# A helical minibinder against a Prevotella DUF7448 protein

The starting design is a 91-residue helical minibinder that lays its first two helices across the strands and loops of its target, a DUF7448 domain-containing protein from Prevotella. The target sequence shown may be just one domain of that protein.

Target: MRYENLKITEIGDEYIILENDDKEKLMVSSYHSTDCCEYHYLDFSAVKDMIEDDMLFCIDTEDPMSFFCKVEDFGIRLLPTNNHPISVPGYGSNNGYYNSHIDLIVEDMRFHKEILKIDASECQNIKWR

Starting binder: GPPLNPVLTRDRVKGAMMKALVSGDQEEDLRKARRLFERLGASEASLDAYVNAVRRYLAEVKANPGMTPEEHKAAQDAAYEESVREEARRQ

Here is the predicted structure of the unmutated complex.
Amino acid sequence: MRYENLKITEIGDEYIILENDDKEKLMVSSYHSTDCCEYHYLDFSAVKDMIEDDMLFCIDTEDPMSFFCKVEDFGIRLLPTNNHPISVPGYGSNNGYYNSHIDLIVEDMRFHKEILKIDASECQNIKWR
Amino acid sequence: GPPLNPVLTRDRVKGAMMKALVSGDQEEDLRKARRLFERLGASEASLDAYVNAVRRYLAEVKANPGMTPEEHKAAQDAAYEESVREEARRQ
């Protein structure tokens, strides 16, 4: 399934919302399976510094890496179809006893349905404590 | 609409607990977590319960300096379990 001509319409700290003229509405966020005492996330608020009004995105469930790329030890970059990439830094706090796994999640907001769940582990700057 | 994923929700609430604990601005982190769940479609009752879970955990940590990792896990689990009971009572 392919979602075309998406624009970012809302930028939160832990998510972005994308919409198009076909009334498709998607949330992109990070997910970490937490057991205790650590946390890992992508800081989507950084999108505010790089977003431009004309940026369009395509999310293709058969080619999810066309929407973003991983940047080891830093985060991800969102890939507009018509503009420069947008950097989204990742962070973590861990003492070496807990997992540091992160997923990038794409959800359909109209139906609360997971569209994509993609491993983005190693895409964060971990503070080992 | 469809219910929130319970495993994902549990982990997000516990993640909010830890983020709020290590942050220098706990009230700001509570507002951010509430907003995320709101945009995910949580009911007002669920939002209140999740915020209360984070507050219960932070209060437990404040009352018990020097908690071990095992004690932290137990406190987080207990605070989340109470939020599930609170949510159920409101529905």

Helix 1 runs from the target's Tyr31 to the loop carrying its Asp35 and Cys37, which helix 4 also reaches. Helix 2 lies over the target's Tyr15, Ile17 and Met27, with acidic Glu10 alongside. All structures and changes in binding described here are predictions, and none has been measured. Each mutant is built on and compared with the reference, the best design up to that point.

## Helices 1 and 2 on the target's strands

The binder mutant Leu36Asn/Leu40Phe comes out far behind in the prediction. In the reference, both leucines rest against the target's Met27, Leu36 also touches Tyr15, and the backbone of Leu40 hydrogen-bonds to His112. The mutant has no reliable pose. Putting a polar amide and a bulky ring on this hydrophobic patch plausibly spoils the fit, though their effects cannot be separated.

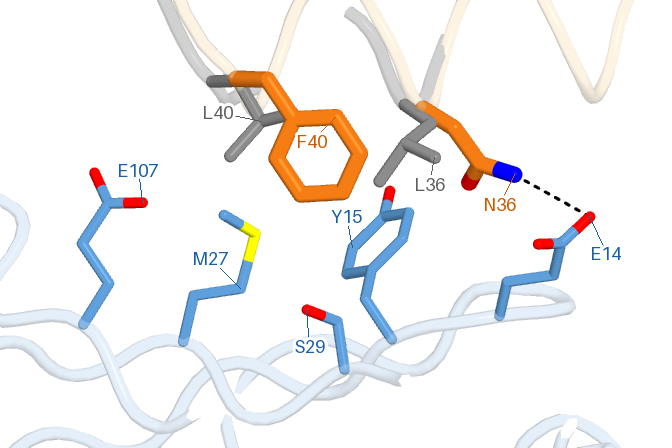
Leu36Asn/Leu40Phe near the target's Tyr15 and Met27, with old side chains in gray, new ones in orange and target residues in blue. Each close-up shows one of several predicted models, with close polar atoms joined by dashes; the text goes by what most predictions agree on, which may be fewer bonds.

Asp11Glu is predicted to impair binding. The binder's aspartate both lies against the target's Tyr31 and hydrogen-bonds to it, whereas glutamate stays in contact but loses the bond. The charge is the same, so the extra methylene probably carries the carboxylate out of position. Farther along the helix, Met18 and Val22 lose touch with the target's Tyr39.

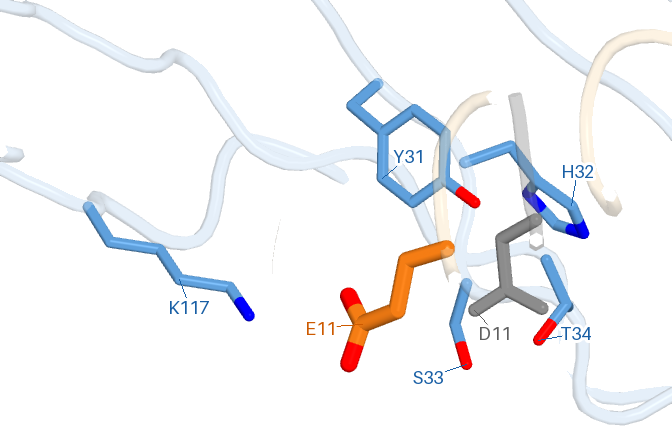
Asp11Glu beside the target's Tyr31, Ser33 and Thr34.

With Val22His/Arg39Asn, the design comes out ahead in the prediction. Val22 touches the target's Tyr39, while histidine finds no lasting partner. Arg39 forms a salt bridge with the target's Glu10 but also brings positive charge close to its Lys25. Asparagine instead hydrogen-bonds to Glu10 and Tyr15 and sits against Ile17 and Met109. A compact, neutral amide may suit these mixed surroundings better, but neither change is tested alone. Both are carried forward in the new reference.

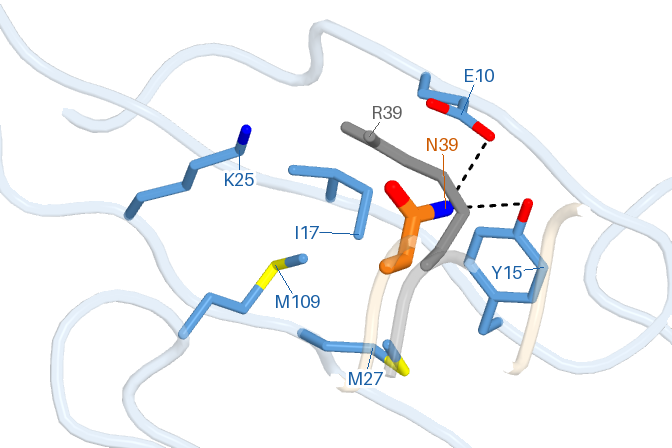
Arg39Asn among the target's Glu10, Tyr15, Ile17, Lys25 and Met109.

## The acidic loop at Asp13 and Glu14

Lys19Trp falls behind in the prediction. The binder's lysine pairs with the target's Asp13 and lies against Tyr39. Tryptophan spreads over Asp13, Glu14, Tyr39 and Tyr41, hydrogen-bonding to Glu14 and Tyr39, but it cannot form the salt bridge. The binder's Leu36 also comes away from the target's Met27. Beside an acidic loop, broader contact apparently does not make up for a lost positive charge.

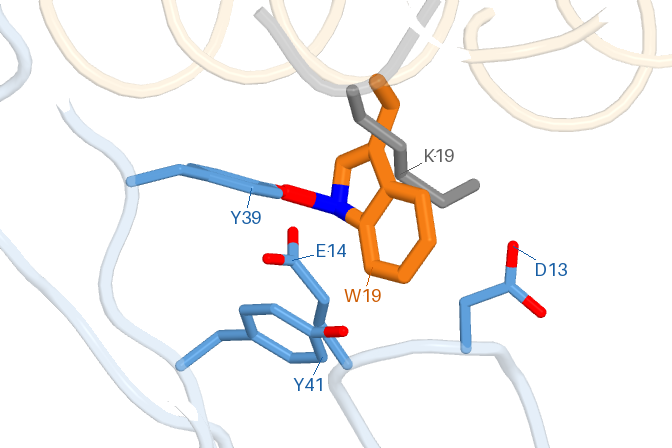
Lys19Trp with the target's Asp13, Glu14, Tyr39 and Tyr41.

For Lys19Leu/Asp29Ile, the prediction is a large loss of binding. The binder's Asp29 sits near the like-charged Asp13 of the target, so replacing it could relieve repulsion, but leucine at 19 removes the salt bridge to that same residue. No dependable pose emerges. Hydrophobic side chains are probably poor neighbours for this loop, although the loss cannot be assigned to either one.

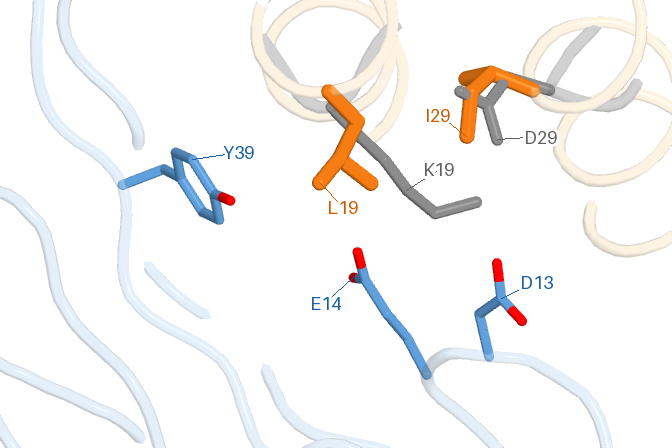
Lys19Leu/Asp29Ile near the target's Asp13, Glu14 and Tyr39.

## Helix 4

Ala79Leu is predicted to improve binding and becomes part of the reference. Neither alanine nor leucine has a stable contact with the target, and the differences appear on helix 1. There Asp11 gains a hydrogen bond to the target's Ser33, while Arg12 trades its salt bridge with Glu107 for contact with Tyr31 and a hydrogen bond to the Ser30 backbone. The larger side chain may alter how the binder's helices fit together, but that is an inference.

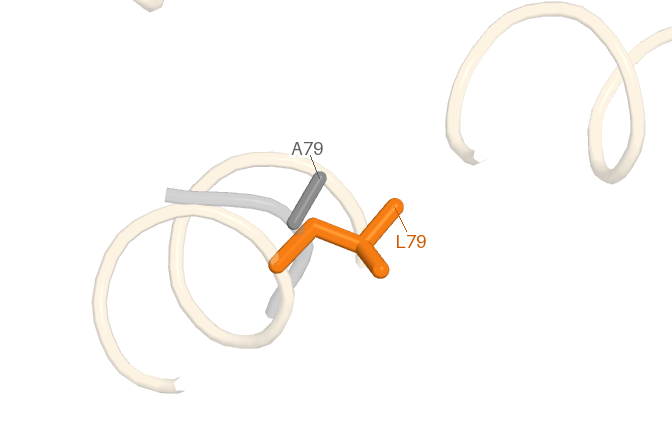
Ala79Leu, with no target residue close enough to be drawn.

Glu71Gln is predicted to weaken binding. This position also lacks a steady target contact, whether charged or neutral. The binder's Arg12 returns to the target's Glu107 and lets go of Ser30 and Tyr31. Nothing in the local contacts explains why removing this charge should matter.

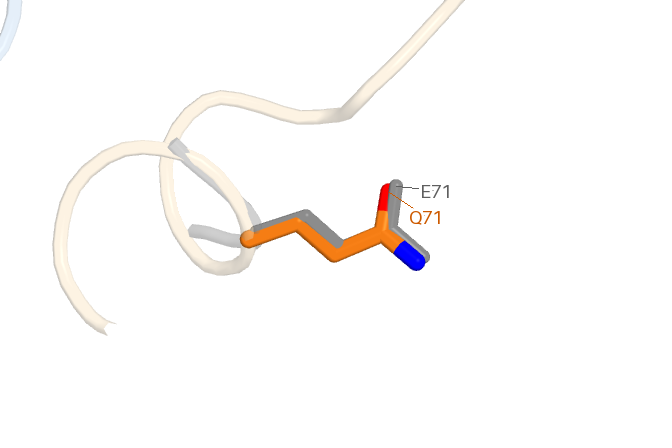
Glu71Gln, with no target residue near enough to appear.

## Helix 1 and the His112 edge

Asp11Thr/Leu40Phe is predicted to impair binding severely. Threonine still touches the target's Tyr31 but lacks the aspartate's hydrogen bonds to Tyr31 and Ser33. Phenylalanine preserves the backbone bond to His112 while losing the leucine's contact with Met27. Either loss could matter. Both mutants containing Leu40Phe fare much worse, but each carries a second change.

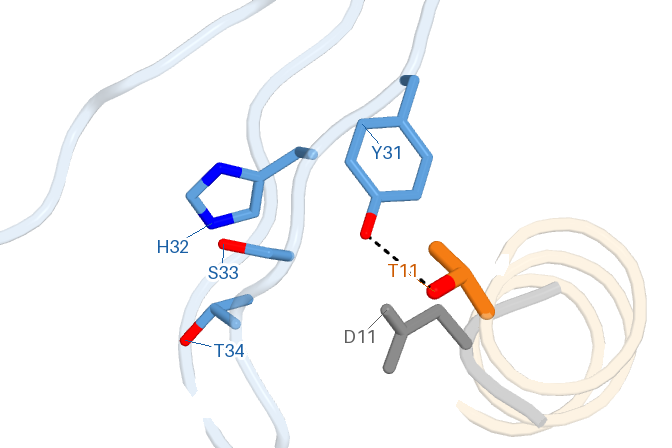
Asp11Thr beside the target's Tyr31, His32, Ser33 and Thr34.

Lys19Tyr also lands far behind in the prediction. The reference lysine lies against the target's Asp13, Glu14 and Tyr39 and forms a salt bridge with Asp13. With tyrosine, the complex cannot be placed with confidence. Every neutral replacement tried here accompanies a loss, which suggests that this site needs a flexible, positive side chain.

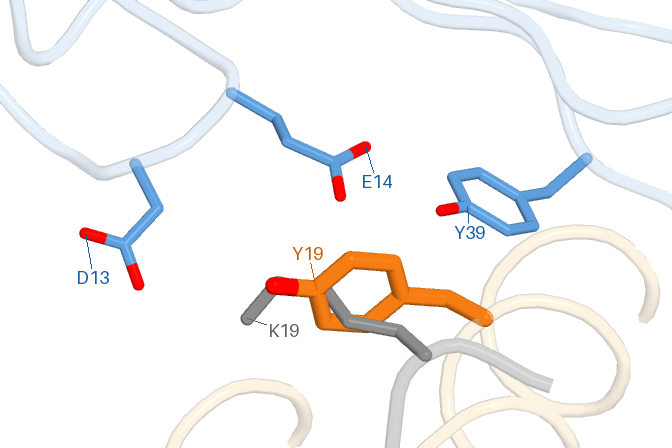
Lys19Tyr near the target's Asp13, Glu14 and Tyr39.

Pro2Leu leaves predicted binding essentially unchanged, so the reference keeps its proline. Near the binder's N terminus, proline touches the target's His112, and leucine touches neighbouring Phe111 instead. One nonpolar contact at the rim seems about as useful as the other.

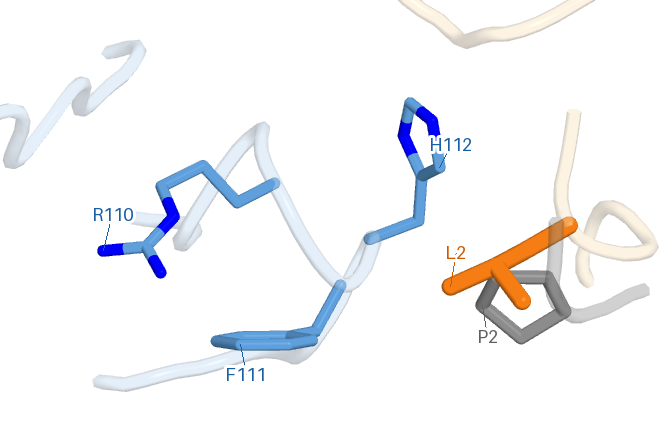
Pro2Leu by the target's Arg110, Phe111 and His112.

## The site between Glu10 and Met109

Asn39Tyr brings a steep drop in predicted binding. The ring touches the target's Glu10, Tyr15, Ile17, Met27 and Met109, and a hydrogen bond to Glu10 remains. However, the asparagine's bond to Tyr15 is gone, as is the backbone bond from the binder's Leu40 to His112. Tyrosine may be too large to let the end of helix 2 settle.

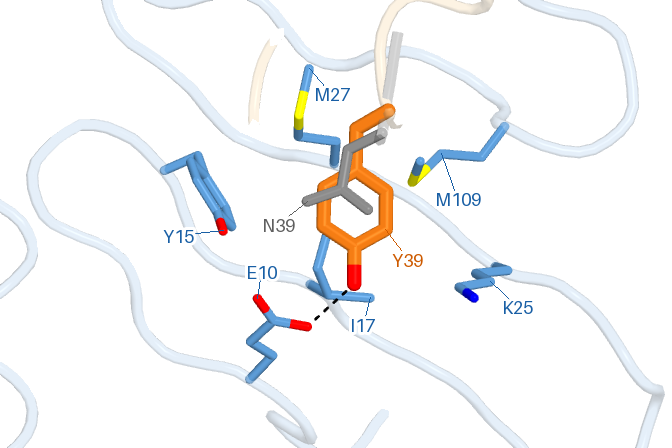
Asn39Tyr among the target's Glu10, Tyr15, Ile17, Met27 and Met109.

Asn39Thr, too, comes out far behind in the prediction. Threonine keeps the hydrogen bonds to the target's Glu10 and Tyr15 but no longer reaches Met109. On helix 1, Asp11 loses the target's Ser33, and Arg12 leaves Ser30 and Tyr31. Having the same hydrogen-bond partners is evidently not enough, and the shorter, branched shape may fit poorly.

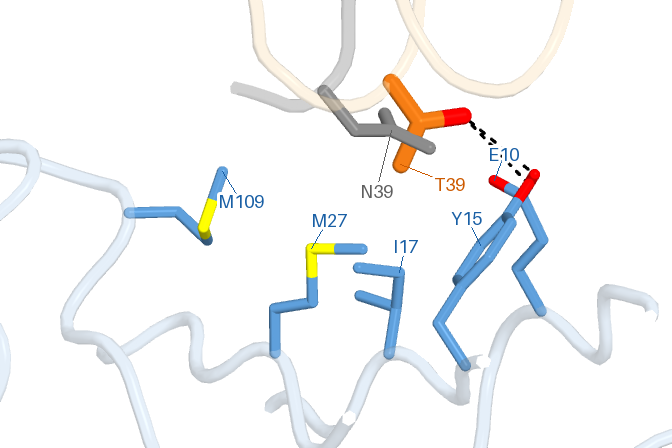
Asn39Thr with the target's Glu10, Tyr15, Ile17 and Met109.

Asn39Asp is predicted to impair binding greatly, and it yields no trustworthy pose. Aspartate has almost the shape of asparagine, but it replaces a hydrogen-bond donor with a negative charge next to the target's Glu10. Repulsion between the carboxylates is a likely explanation.

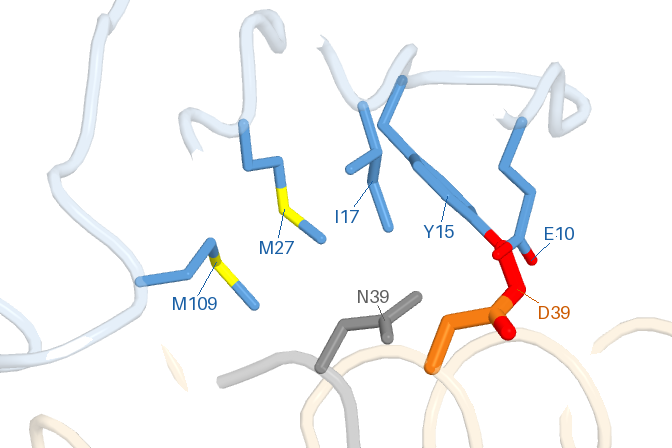
Asn39Asp near the target's Glu10, Tyr15 and Ile17.

## The Asp35 loop and the Tyr15 patch

Gly41Ser/Lys73Asn trails the reference by a wide margin in the prediction. Glycine at 41 only grazes the target's His112, and serine brushes His112 and Met109. At 73, asparagine stays against Cys36 and hydrogen-bonds to its backbone, but the lysine's salt bridge to Asp35 disappears. That lost charge pair is one candidate cause. Another is that the binder's loop may need the backbone freedom of glycine.

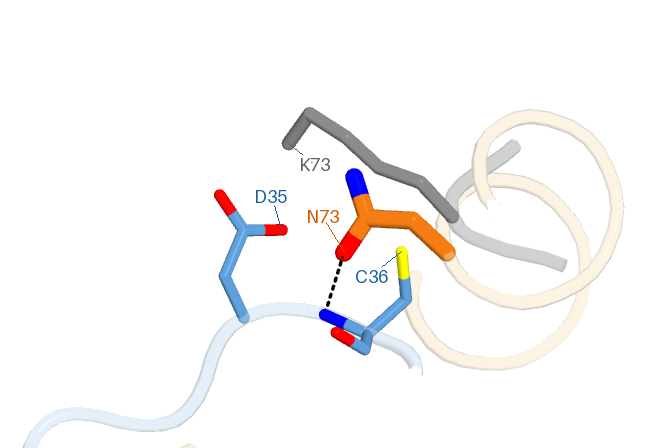
Lys73Asn beside the target's Asp35 and Cys36.

Asn39Ile causes a large predicted loss of binding. Isoleucine lies against the target's Tyr15 and Ile17, but it cannot make the amide's hydrogen bonds and misses Met109. The binder's Leu40 also loses the target's Met27. Of the residues tried at 39, only asparagine combines bonds to Glu10 and Tyr15 with contact to Met109, which may be why it fares best.

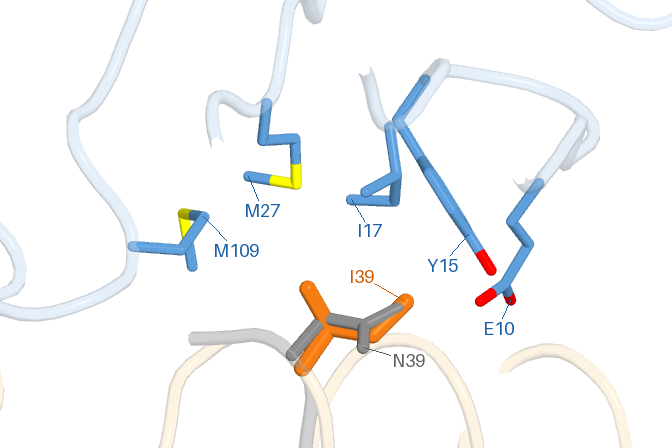
Asn39Ile among the target's Glu10, Tyr15, Ile17, Met27 and Met109.

## Tyr31 and the loop around Cys36

Leu8Thr/Met18Tyr comes out about level in the prediction and is not kept. Threonine touches the target's Tyr31, as leucine does. Methionine at 18 lies on Cys36 and Cys37, whereas tyrosine covers Cys37, Glu38 and Tyr39 and hydrogen-bonds to Arg129. Both positions may be tolerant, or a gain at one may cancel a loss at the other.

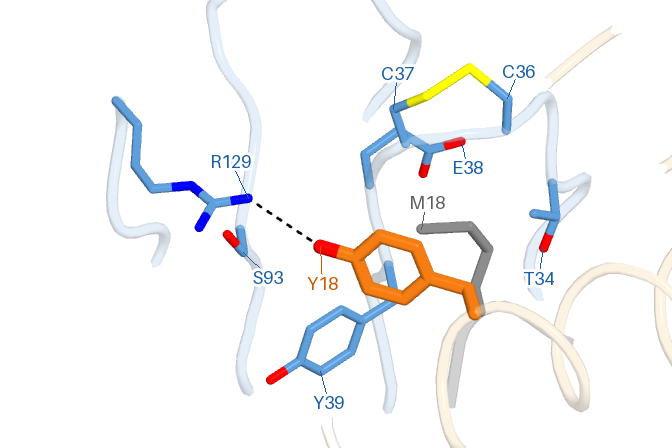
Met18Tyr with the target's Cys36, Cys37, Glu38, Tyr39 and Arg129.

Leu8Thr/Lys73Pro is predicted to bind much more weakly. Threonine again retains the target's Tyr31, but proline gives up the lysine's contacts with Asp35 and Cys36, including the salt bridge. Proline also lacks the backbone NH that normally helps hold a helix together. Since Leu8Thr appears in the preceding, level mutant, Lys73Pro is the likelier cause, though it is not tested alone.

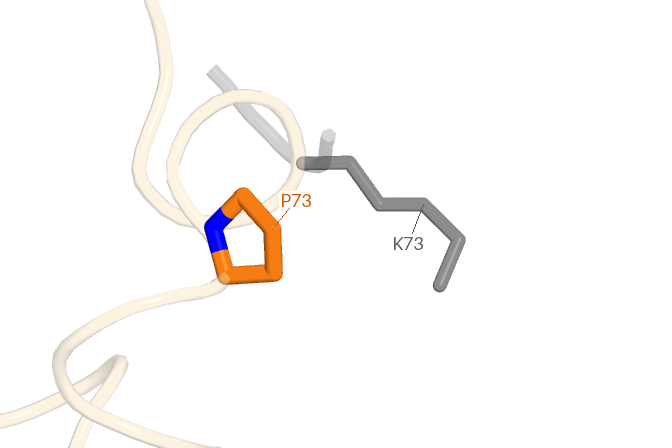
Lys73Pro, with the old binder laid onto the new pose and no target residue close enough to be drawn.

Leu8Arg moves ahead in the prediction and becomes the reference. Arginine keeps the leucine's contact with the target's Tyr31, extends to Ile105 and forms a salt bridge with Glu114. Its long stem and charged tip seem to suit a nonpolar surface bordered by an acid, despite the target's Lys117 nearby. Elsewhere, the binder's Asp11 exchanges its bond to Ser33 for one to the Thr34 backbone, Lys19 gains a salt bridge with Glu14, and Asn39 reaches Met27.

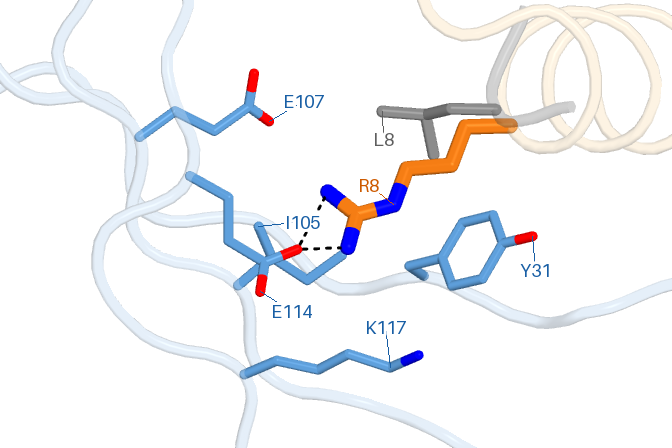
Leu8Arg with the target's Tyr31, Ile105, Glu114 and Lys117.

## The complex as a whole

The best design carries Leu8Arg/Val22His/Arg39Asn/Ala79Leu. It comes out far ahead of the starting design in the prediction, and its interface is modelled with confidence.

Final binder: GPPLNPVRTRDRVKGAMMKALHSGDQEEDLRKARRLFENLGASEASLDAYVNAVRRYLAEVKANPGMTPEEHKAAQDALYEESVREEARRQ

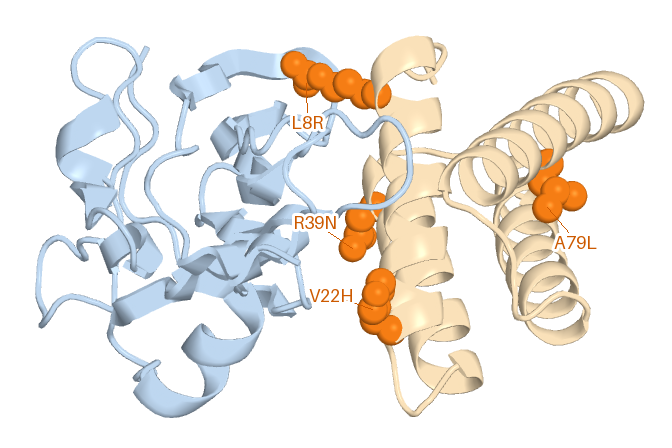
The whole final complex, with the target in pale blue, the binder in pale orange and the side chains that differ from the start as orange spheres.

## What the predictions favor against this target

The predictions favor positive binder side chains facing the target's acids: arginine at 8 for Glu114, lysine at 19 for Asp13 and Glu14, and probably lysine at 73 for Asp35. Around the target's Tyr31, they favor a short aspartate at binder position 11 that keeps its hydrogen bond. Arg12, Lys14, Lys32 and Arg35 of the binder add polar contacts, but their importance is untested.

On helix 2, the clearest preference is for asparagine at 39, a compact amide that bonds to the target's Glu10 and Tyr15 while resting on Ile17 and Met109. Leucines at 36 and 40 appear to suit the Tyr15 and Met27 patch, although the evidence comes only from paired changes. Leucine is favored over alanine at 79, and glutamate over glutamine at 71, with no direct contact to explain either.

The changes to avoid are neutral aromatic or aliphatic residues at 19, a longer acid at 11, an acidic, aromatic or β-branched residue at 39, and probably proline at 73. Across these predictions, matching charge and hydrogen-bond geometry appears to count for more than covering extra target surface.